The target is a DUF5655 domain-containing protein from Planctomycetota.

Target sequence: MSDDFQSRLESAIARGRRRAEHEASQERQKEMSEEELKRLHTSYRLSLSEQIETAVRRVADHFPGFRYESVFGEEGWGAACYRDDLRLDAGRRTNLYSRLELVIRPYSDLRVLDLKGKGTVMNRELFNRTHYTKIAEVETEDFSQLIDSWAIEYAEMYSAKSSTS

Starting minibinder sequence: SDEEIVRAALQNPNPEVRELLARLNPEQQARYANLYRRAKASGGKFVGAKTEDEMIIILLKAALQ

The two are predicted to dock like this:
């Protein structure tokens, strides 16, 4: 019986070690490695940037005078369309600038997939939006729906504004 | 093919293109080839690029990310 305390002490220490190992293992399993996150982010950016190109090109094709450009720079991957206009109003000249730009932002320390959209119609900012989700939690359909929705919203607003001018 | 696209970049007269390509591992080379095919199919109009070499540099930098 003199060794009962020591035996119980050793058992408690062993249980504590197993608990710590289990918790550490669970945390590692929950966290993707930096390399895995970067690969997954790149996969999302490749597919979503292609969808952005399609959506923005369709907007540009529907409105005469819009120019289309792909975006693959430090600001992100995606596309833009834009036009410059000159309006004469009672002999006054006004330059009107319209642009839609959608990009997937580069990988960052925040470990998110980050969609940015900016829309300007005839010098007036329509929206400047960001939508992001943790890379490990991304549902690509959510981003796909936002890309299409933002492009359609821009086209609606441009059509309304250009029709009244 | 991927191999032809990568070989063309290896042989590009522009040293910046060759230097960037040399930094790509095989997975990144495949990524570059994919982006290059997309760019050619879309007509090659890019923000910040006025020449094909400038476009290639942009795509190589993108593949390195």
């Amino acid at each position: 019986m003199s060794d009962d305390f020591q035996s119980r002490l050793e058992s408690a220490i062993a249980r504590g070690r197993r608990r710590a190992e289990h918790e550490a293992s669970q945390e590692r399993q929950k966290e993707m490695s930096e390399e895995e996150l970067k690969r997954l982010h790149t996969s999302y950016r490749l597919s979503l940037s292609e969808q952005i190109e399609t959506a923005v090109r369709r907007v540009a094709d529907h409105f005469p005078g819009f120019r289309y450009e792909s975006v693959f720079g430090e600001e992100g991957w995606g596309a833009a369309c834009y036009r410059d206009d000159l309006r004469l109003d009672a002999g006054r000249r006004t330059n009107l600038y319209s642009r839609l730009e959608l990009v997937i932002r580069p990988y960052s320390d925040l470990r998110v997939l980050d969609l940015k959209g900016k829309g300007t119609v005839m010098n007036r900012e329509l929206f400047n939006r960001t939508h992001y989700t943790k890379i490990a939690e991304v549902e690509t359909e959510d981003f796909s729906q936002l890309i299409d929705s933002w492009a359609i919203e821009y086209a609606e607003m441009y059509s309304a504004k250009s029709s009244t001018s | 093919s991927d191999e032809e696209i990568v070989r063309a970049a290896l042989q590009n007269p522009n040293p910046e293109v060759r230097e960037l390509l040399a930094r790509l591992n095989p997975e990144q080379q495949a990524r570059y080839a994919n982006l290059y095919r997309r760019a050619k199919a879309s007509g090659g109009k890019f923000v910040g690029a006025k020449t094909e070499d400038e476009m290639i540099i942009i795509l190589l930098k993108a593949a390195l990310q």

All structures and binding effects described here were computed, not measured.

The first design made the replacement R38M in helix 3 of the binder, with the starting sequence as the baseline. R38 had hydrogen-bonded to target S49 and the backbone of L46, rested against E50 and formed a salt bridge with E53. For R38M, the direction of predicted binding was steeply downward. The variant could not be placed on the target with confidence. Methionine is long and flexible but lacks arginine's charge and hydrogen-bond donors, so the loss of polar interactions was the likely cause.

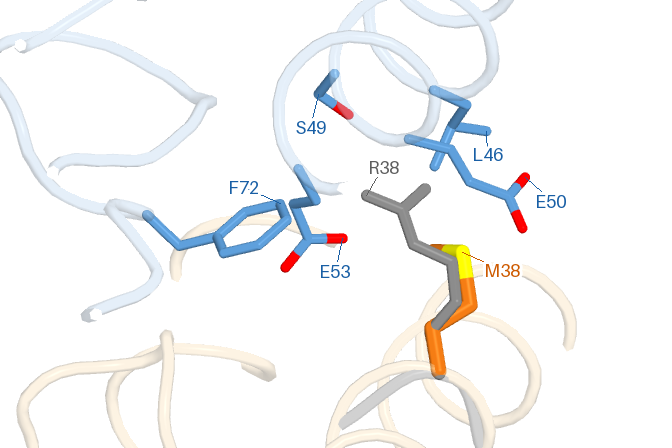
R38M overlaid on the baseline pose near target L46, S49, E50 and E53, with the old side chain gray, the new one orange and target residues blue. Each close-up shows one of several predicted models, with close polar atoms joined by dashes; some don't hold up in repeat predictions, and the text doesn't count them.

The next design tried A62M in binder helix 4, where alanine had sat against target W77. This variant was predicted to lose much of its affinity for the target. No reliable binding geometry emerged. A methyl group lets a helix approach an aromatic ring closely, and the longer methionine may have held the two surfaces apart.

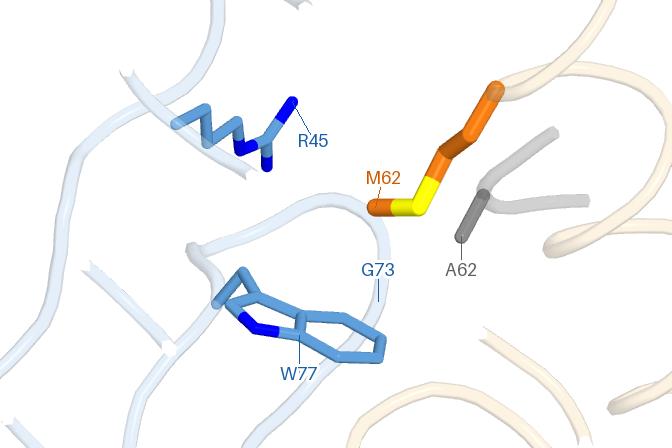
A62M on the binder, with target R45, G73 and W77.

R31K changed a binder residue in helix 3 that had leaned on target T42 and L46. Modelled binding after R31K deteriorated, and the binder's position became uncertain. Lysine preserved the positive charge, so the difference probably lay in how the side chain's shape fitted this patch.

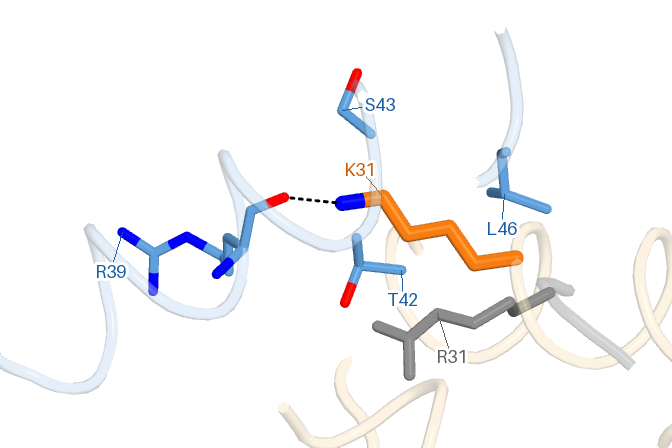
R31K on the binder, with target R39, T42, S43 and L46.

A62L put a branched hydrophobic residue in place of the binder alanine that touched target W77. Predicted binding moved sharply downward, and there was no dependable pose to inspect. Leucine often packs well against tryptophan, but only when it has room. Taken with A62M, the result suggested that space here was tight.

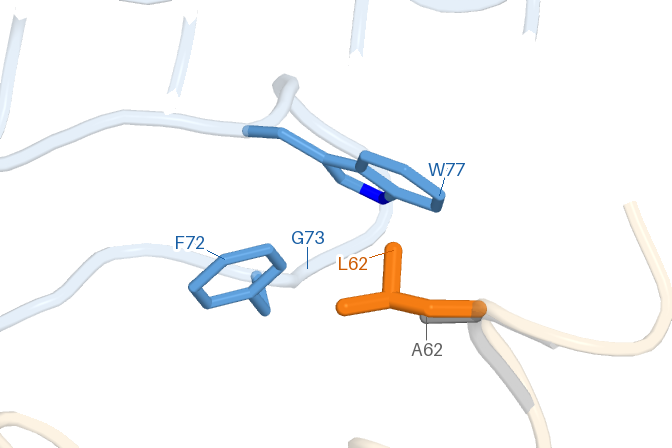
A62L overlaid on the baseline pose, with target F72, G73 and W77.

R38Q offered a neutral amide where the binder's arginine had engaged target L46, S49, E50 and E53. The variant was expected to lose a great deal of affinity. Its contacts could not be assigned reliably. Glutamine can donate hydrogen bonds, but it is shorter than arginine and cannot form a salt bridge, so polarity alone seemed insufficient beside these glutamates.

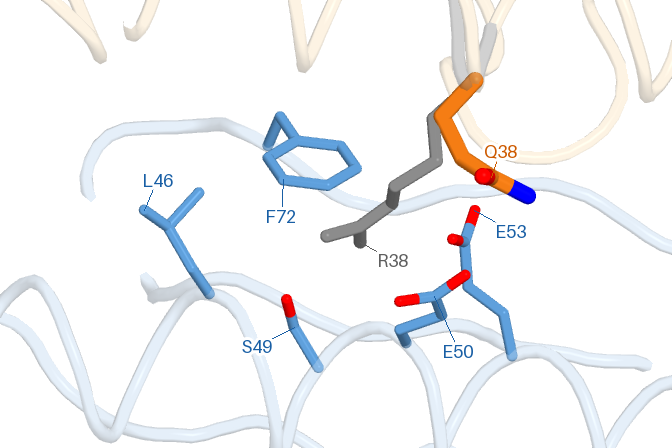
R38Q overlaid on the baseline pose, with target L46, S49, E50 and E53.

V47W enlarged a residue in the binder loop between helices 3 and 4. V47 had lain against E69 on a target strand and shared a backbone-to-backbone hydrogen bond with the adjacent S70. Computed binding after V47W weakened, and no convincing complex was obtained. The bulky indole may have been hard to accommodate while the two backbones stayed paired.

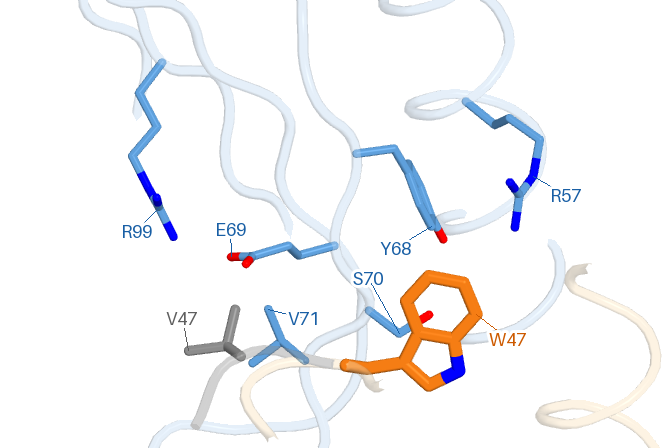
V47W overlaid on the baseline pose, with target Y68, E69, S70, V71 and R99.

V47K replaced the same binder valine, which touched target E69 and paired with S70, with a flexible, positively charged residue. The direction of predicted binding was strongly upward. K47 kept both interactions, added packing against target V71, and formed salt bridges with target E75 and E101. It also came near the like charge of target R99, but attraction to the glutamates apparently outweighed that repulsion. V47K was carried forward as the new baseline.

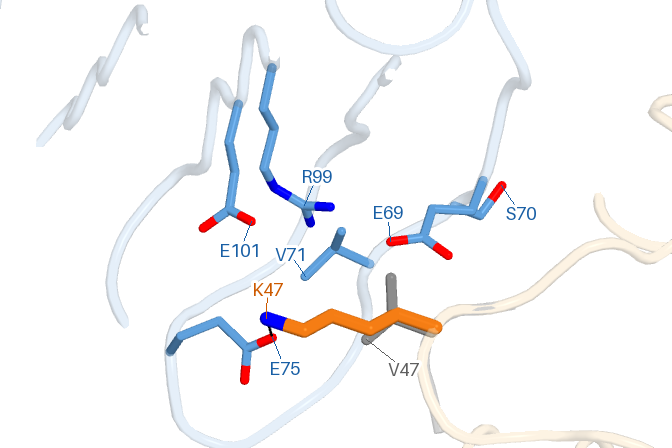
V47K on the binder, with target E69, S70, V71, E75, R99 and E101.

K47R then exchanged one cation for another at the binder position that bridged target E75 and E101. This variant was predicted to lose much of the baseline's affinity. Arginine retained the contacts with target E69, S70, V71 and E101 and remained near R99, but the E75 salt bridge was gone. Elsewhere, binder L59 gained contact with target F72, while binder S42 lost a backbone hydrogen bond to target R57. In this background, the broader guanidinium group may have shifted how the binder sat.

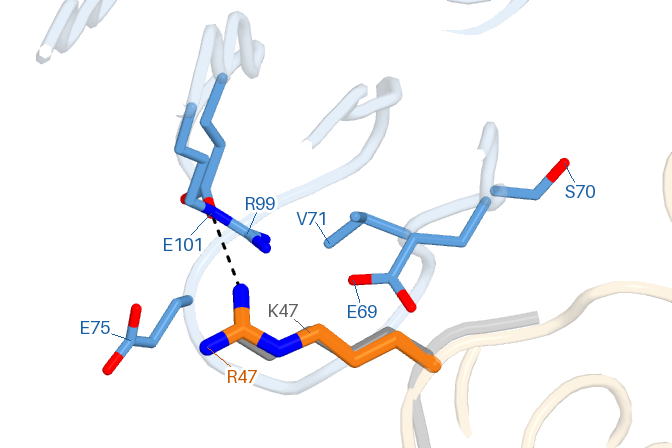
K47R on the binder, with target E69, V71, E75, R99 and E101.

R38P, also made on the V47K baseline, put proline in place of the binder arginine that bonded to target L46, S49 and E53. Modelled binding after R38P deteriorated severely, leaving no trustworthy arrangement of the two proteins. Proline could supply none of those polar bonds and, lacking a backbone amide hydrogen, may also have distorted helix 3.

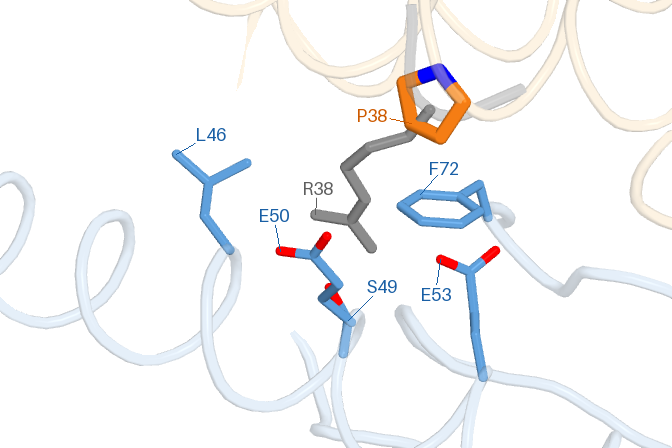
R38P overlaid on the baseline pose, with target L46, S49, E50 and E53.

K47L substituted a hydrophobic side chain for the binder lysine that lay along target E69 and V71 and paired with E75 and E101. Predicted binding turned steeply downward, and the binding mode was left unresolved. Leucine, like valine and tryptophan, had no charge to offer the glutamates, which supported the view that lysine's advantage was largely electrostatic.

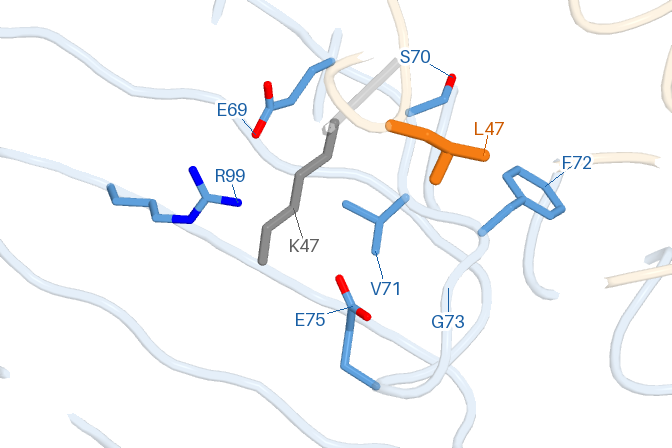
K47L overlaid on the baseline pose, with target E69, S70, V71, E75 and R99.

R31V/S42R changed two positions in binder helix 3. R31 had rested on target T42 and L46, and S42 had made a backbone hydrogen bond to target R57. The variant was predicted to gain affinity. V31 nestled against target L46 and W77, while R42 kept the bond to R57, packed against target E53 in a salt bridge and hydrogen-bonded to target T54.

Further away, binder E27 paired with target R39, binder L59 met target F72, and binder Q65 hydrogen-bonded to target W77, although binder K47 lost its bridge to target E101. Valine plausibly suited the hydrophobic patch and arginine the acidic one, but neither replacement was tested alone, so their contributions could not be separated. Both joined V47K in the baseline.

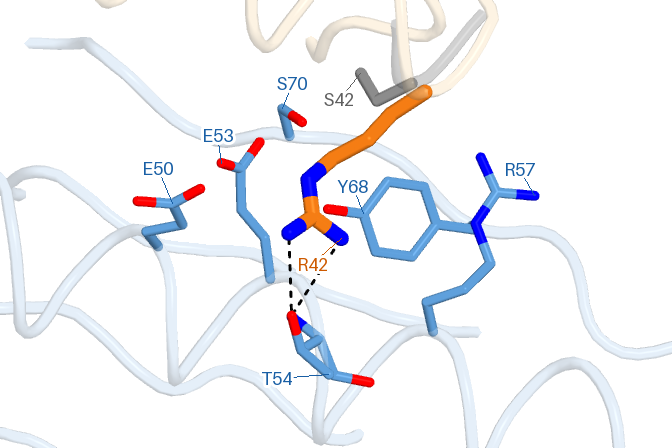
S42R on the binder, with target E50, E53, T54, R57 and Y68.

R38A/A62G trimmed two binder residues, the arginine that engaged target L46, S49, E50 and E53 and the alanine beside target W77. Computed binding after these replacements fell far below the baseline, and the model gave no credible placement. The other results at position 38 suggested that losing arginine could have been enough. Glycine might also have cost packing and helix stability, but its own effect was not isolated.

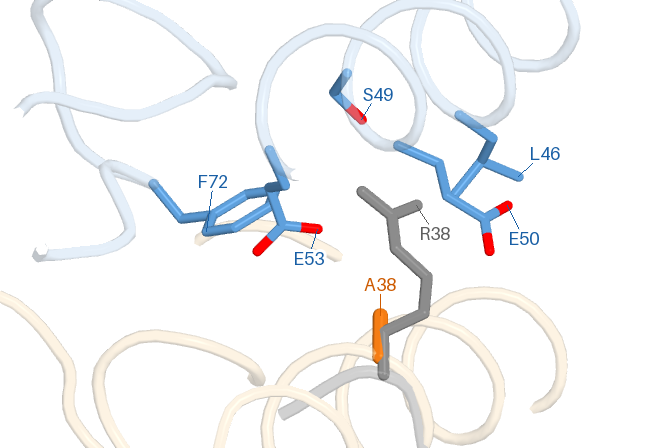
R38A overlaid on the baseline pose, with target L46, S49, E50 and E53.

F46V reduced the size of a binder loop residue whose ring had lain against target S70 and F72. The direction of predicted binding was upward. V46 only grazed target E69, S70 and F72, so its own contacts did not explain the gain. However, binder R42 now reached target Y68 and binder K47 recovered its bridge to target E101, while binder L35 lost contact with target L46. Removing the ring may have let neighbouring residues settle more favorably. F46V was added to the baseline.

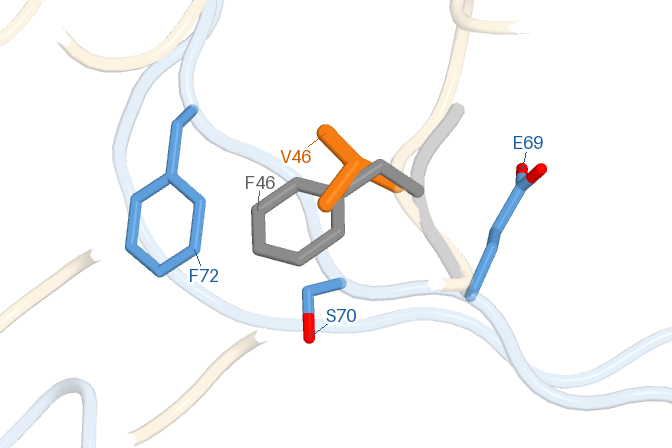
F46V on the binder, with target E69, S70 and F72.

L35Y/L59R replaced two binder leucines. L35 in helix 3 had contacted target F72 and W77, and L59 in helix 4 had also touched F72. The variant was expected to suffer a large loss of affinity. Y35 reached target L46, F72 and W77, whereas R59 found no lasting partner on the target. Binder R42 gained a salt bridge with target E50, and both it and binder G43 gained backbone hydrogen bonds to target R57. Meanwhile, R42 left target Y68, and binder Q65 lost its hydrogen bond to target R45.

New contacts thus did not guarantee a better prediction. A charge beside the aromatic patch, crowding by tyrosine, or both could have been responsible. Neither replacement was kept.

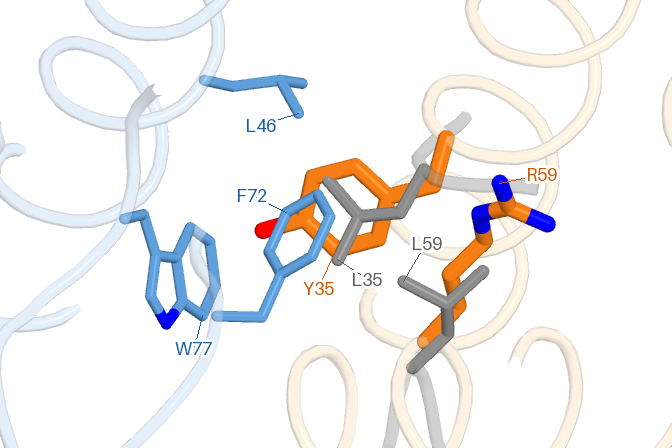
L35Y/L59R on the binder, with target L46, F72 and W77.

R38D reversed the charge of the binder residue that had hydrogen-bonded to target L46 and S49, lain against E50 and paired with E53. Modelled binding after R38D deteriorated greatly. D38 only brushed target L46, and binder N34 lost its packing against that residue. Aspartate was probably too short to reach arginine's partners, and its negative charge would have been unwelcome near the target's glutamates.

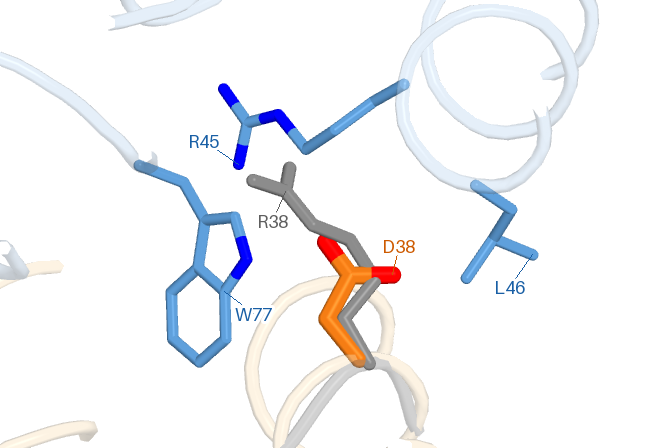
R38D with the baseline binder overlaid on the new pose, showing target R45, L46 and W77.

K47R was tried again, now on the baseline containing R31V, S42R and F46V. Here binder K47 had contacted target E69, S70 and V71 and bridged E75 and E101. Predicted binding showed no clear movement in either direction. R47 preserved those interactions and added a salt bridge with target E69, while still lying near target R99. Retention of the E75 bridge may explain why arginine was tolerated this time, an example of how a replacement's effect can depend on the surrounding sequence. Lysine stayed in the baseline.

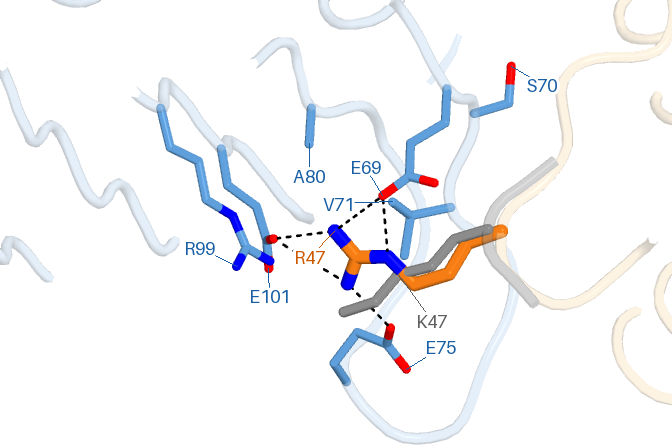
K47R on the binder, with target E69, S70, V71, E75, R99 and E101.

The best design overall was R31V/S42R/F46V/V47K. It had a confidently modelled interface and was predicted to bind far better than the starting design.

Final sequence: SDEEIVRAALQNPNPEVRELLARLNPEQQAVYANLYRRAKARGGKVKGAKTEDEMIIILLKAALQ

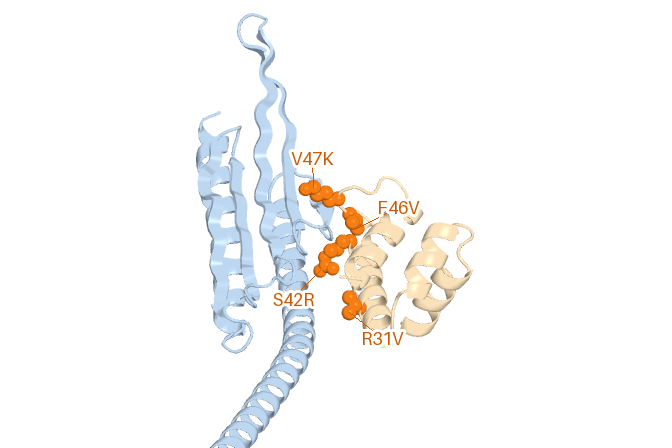
The whole final complex, with the target pale blue, the binder pale orange and the side chains that differ from the start as orange spheres.

Taken together, the predictions favored long, positively charged binder side chains facing two acidic areas of the target. At the helix bearing target E50 and E53, binder position 38 needed arginine, as every alternative tried fared much worse, and binder R42 engaged the same area. Facing target E75 and E101, binder position 47 did best with lysine, its backbone paired with target S70. Arginine matched it in only one background, and the hydrophobic residues tried there fell short.

Against target L46, F72 and W77, the favored design presented modest aliphatic side chains: binder V31, L35, I58, L59 and A62, although V31 was only assessed together with R42. Valine was preferred to phenylalanine at binder position 46, and binder E27 and Q65 supplied polar contacts to target R39 and R45, respectively. The predictions argued against removing the positive charge at binder position 38 or 47, enlarging A62, or combining tyrosine at 35 with arginine at 59.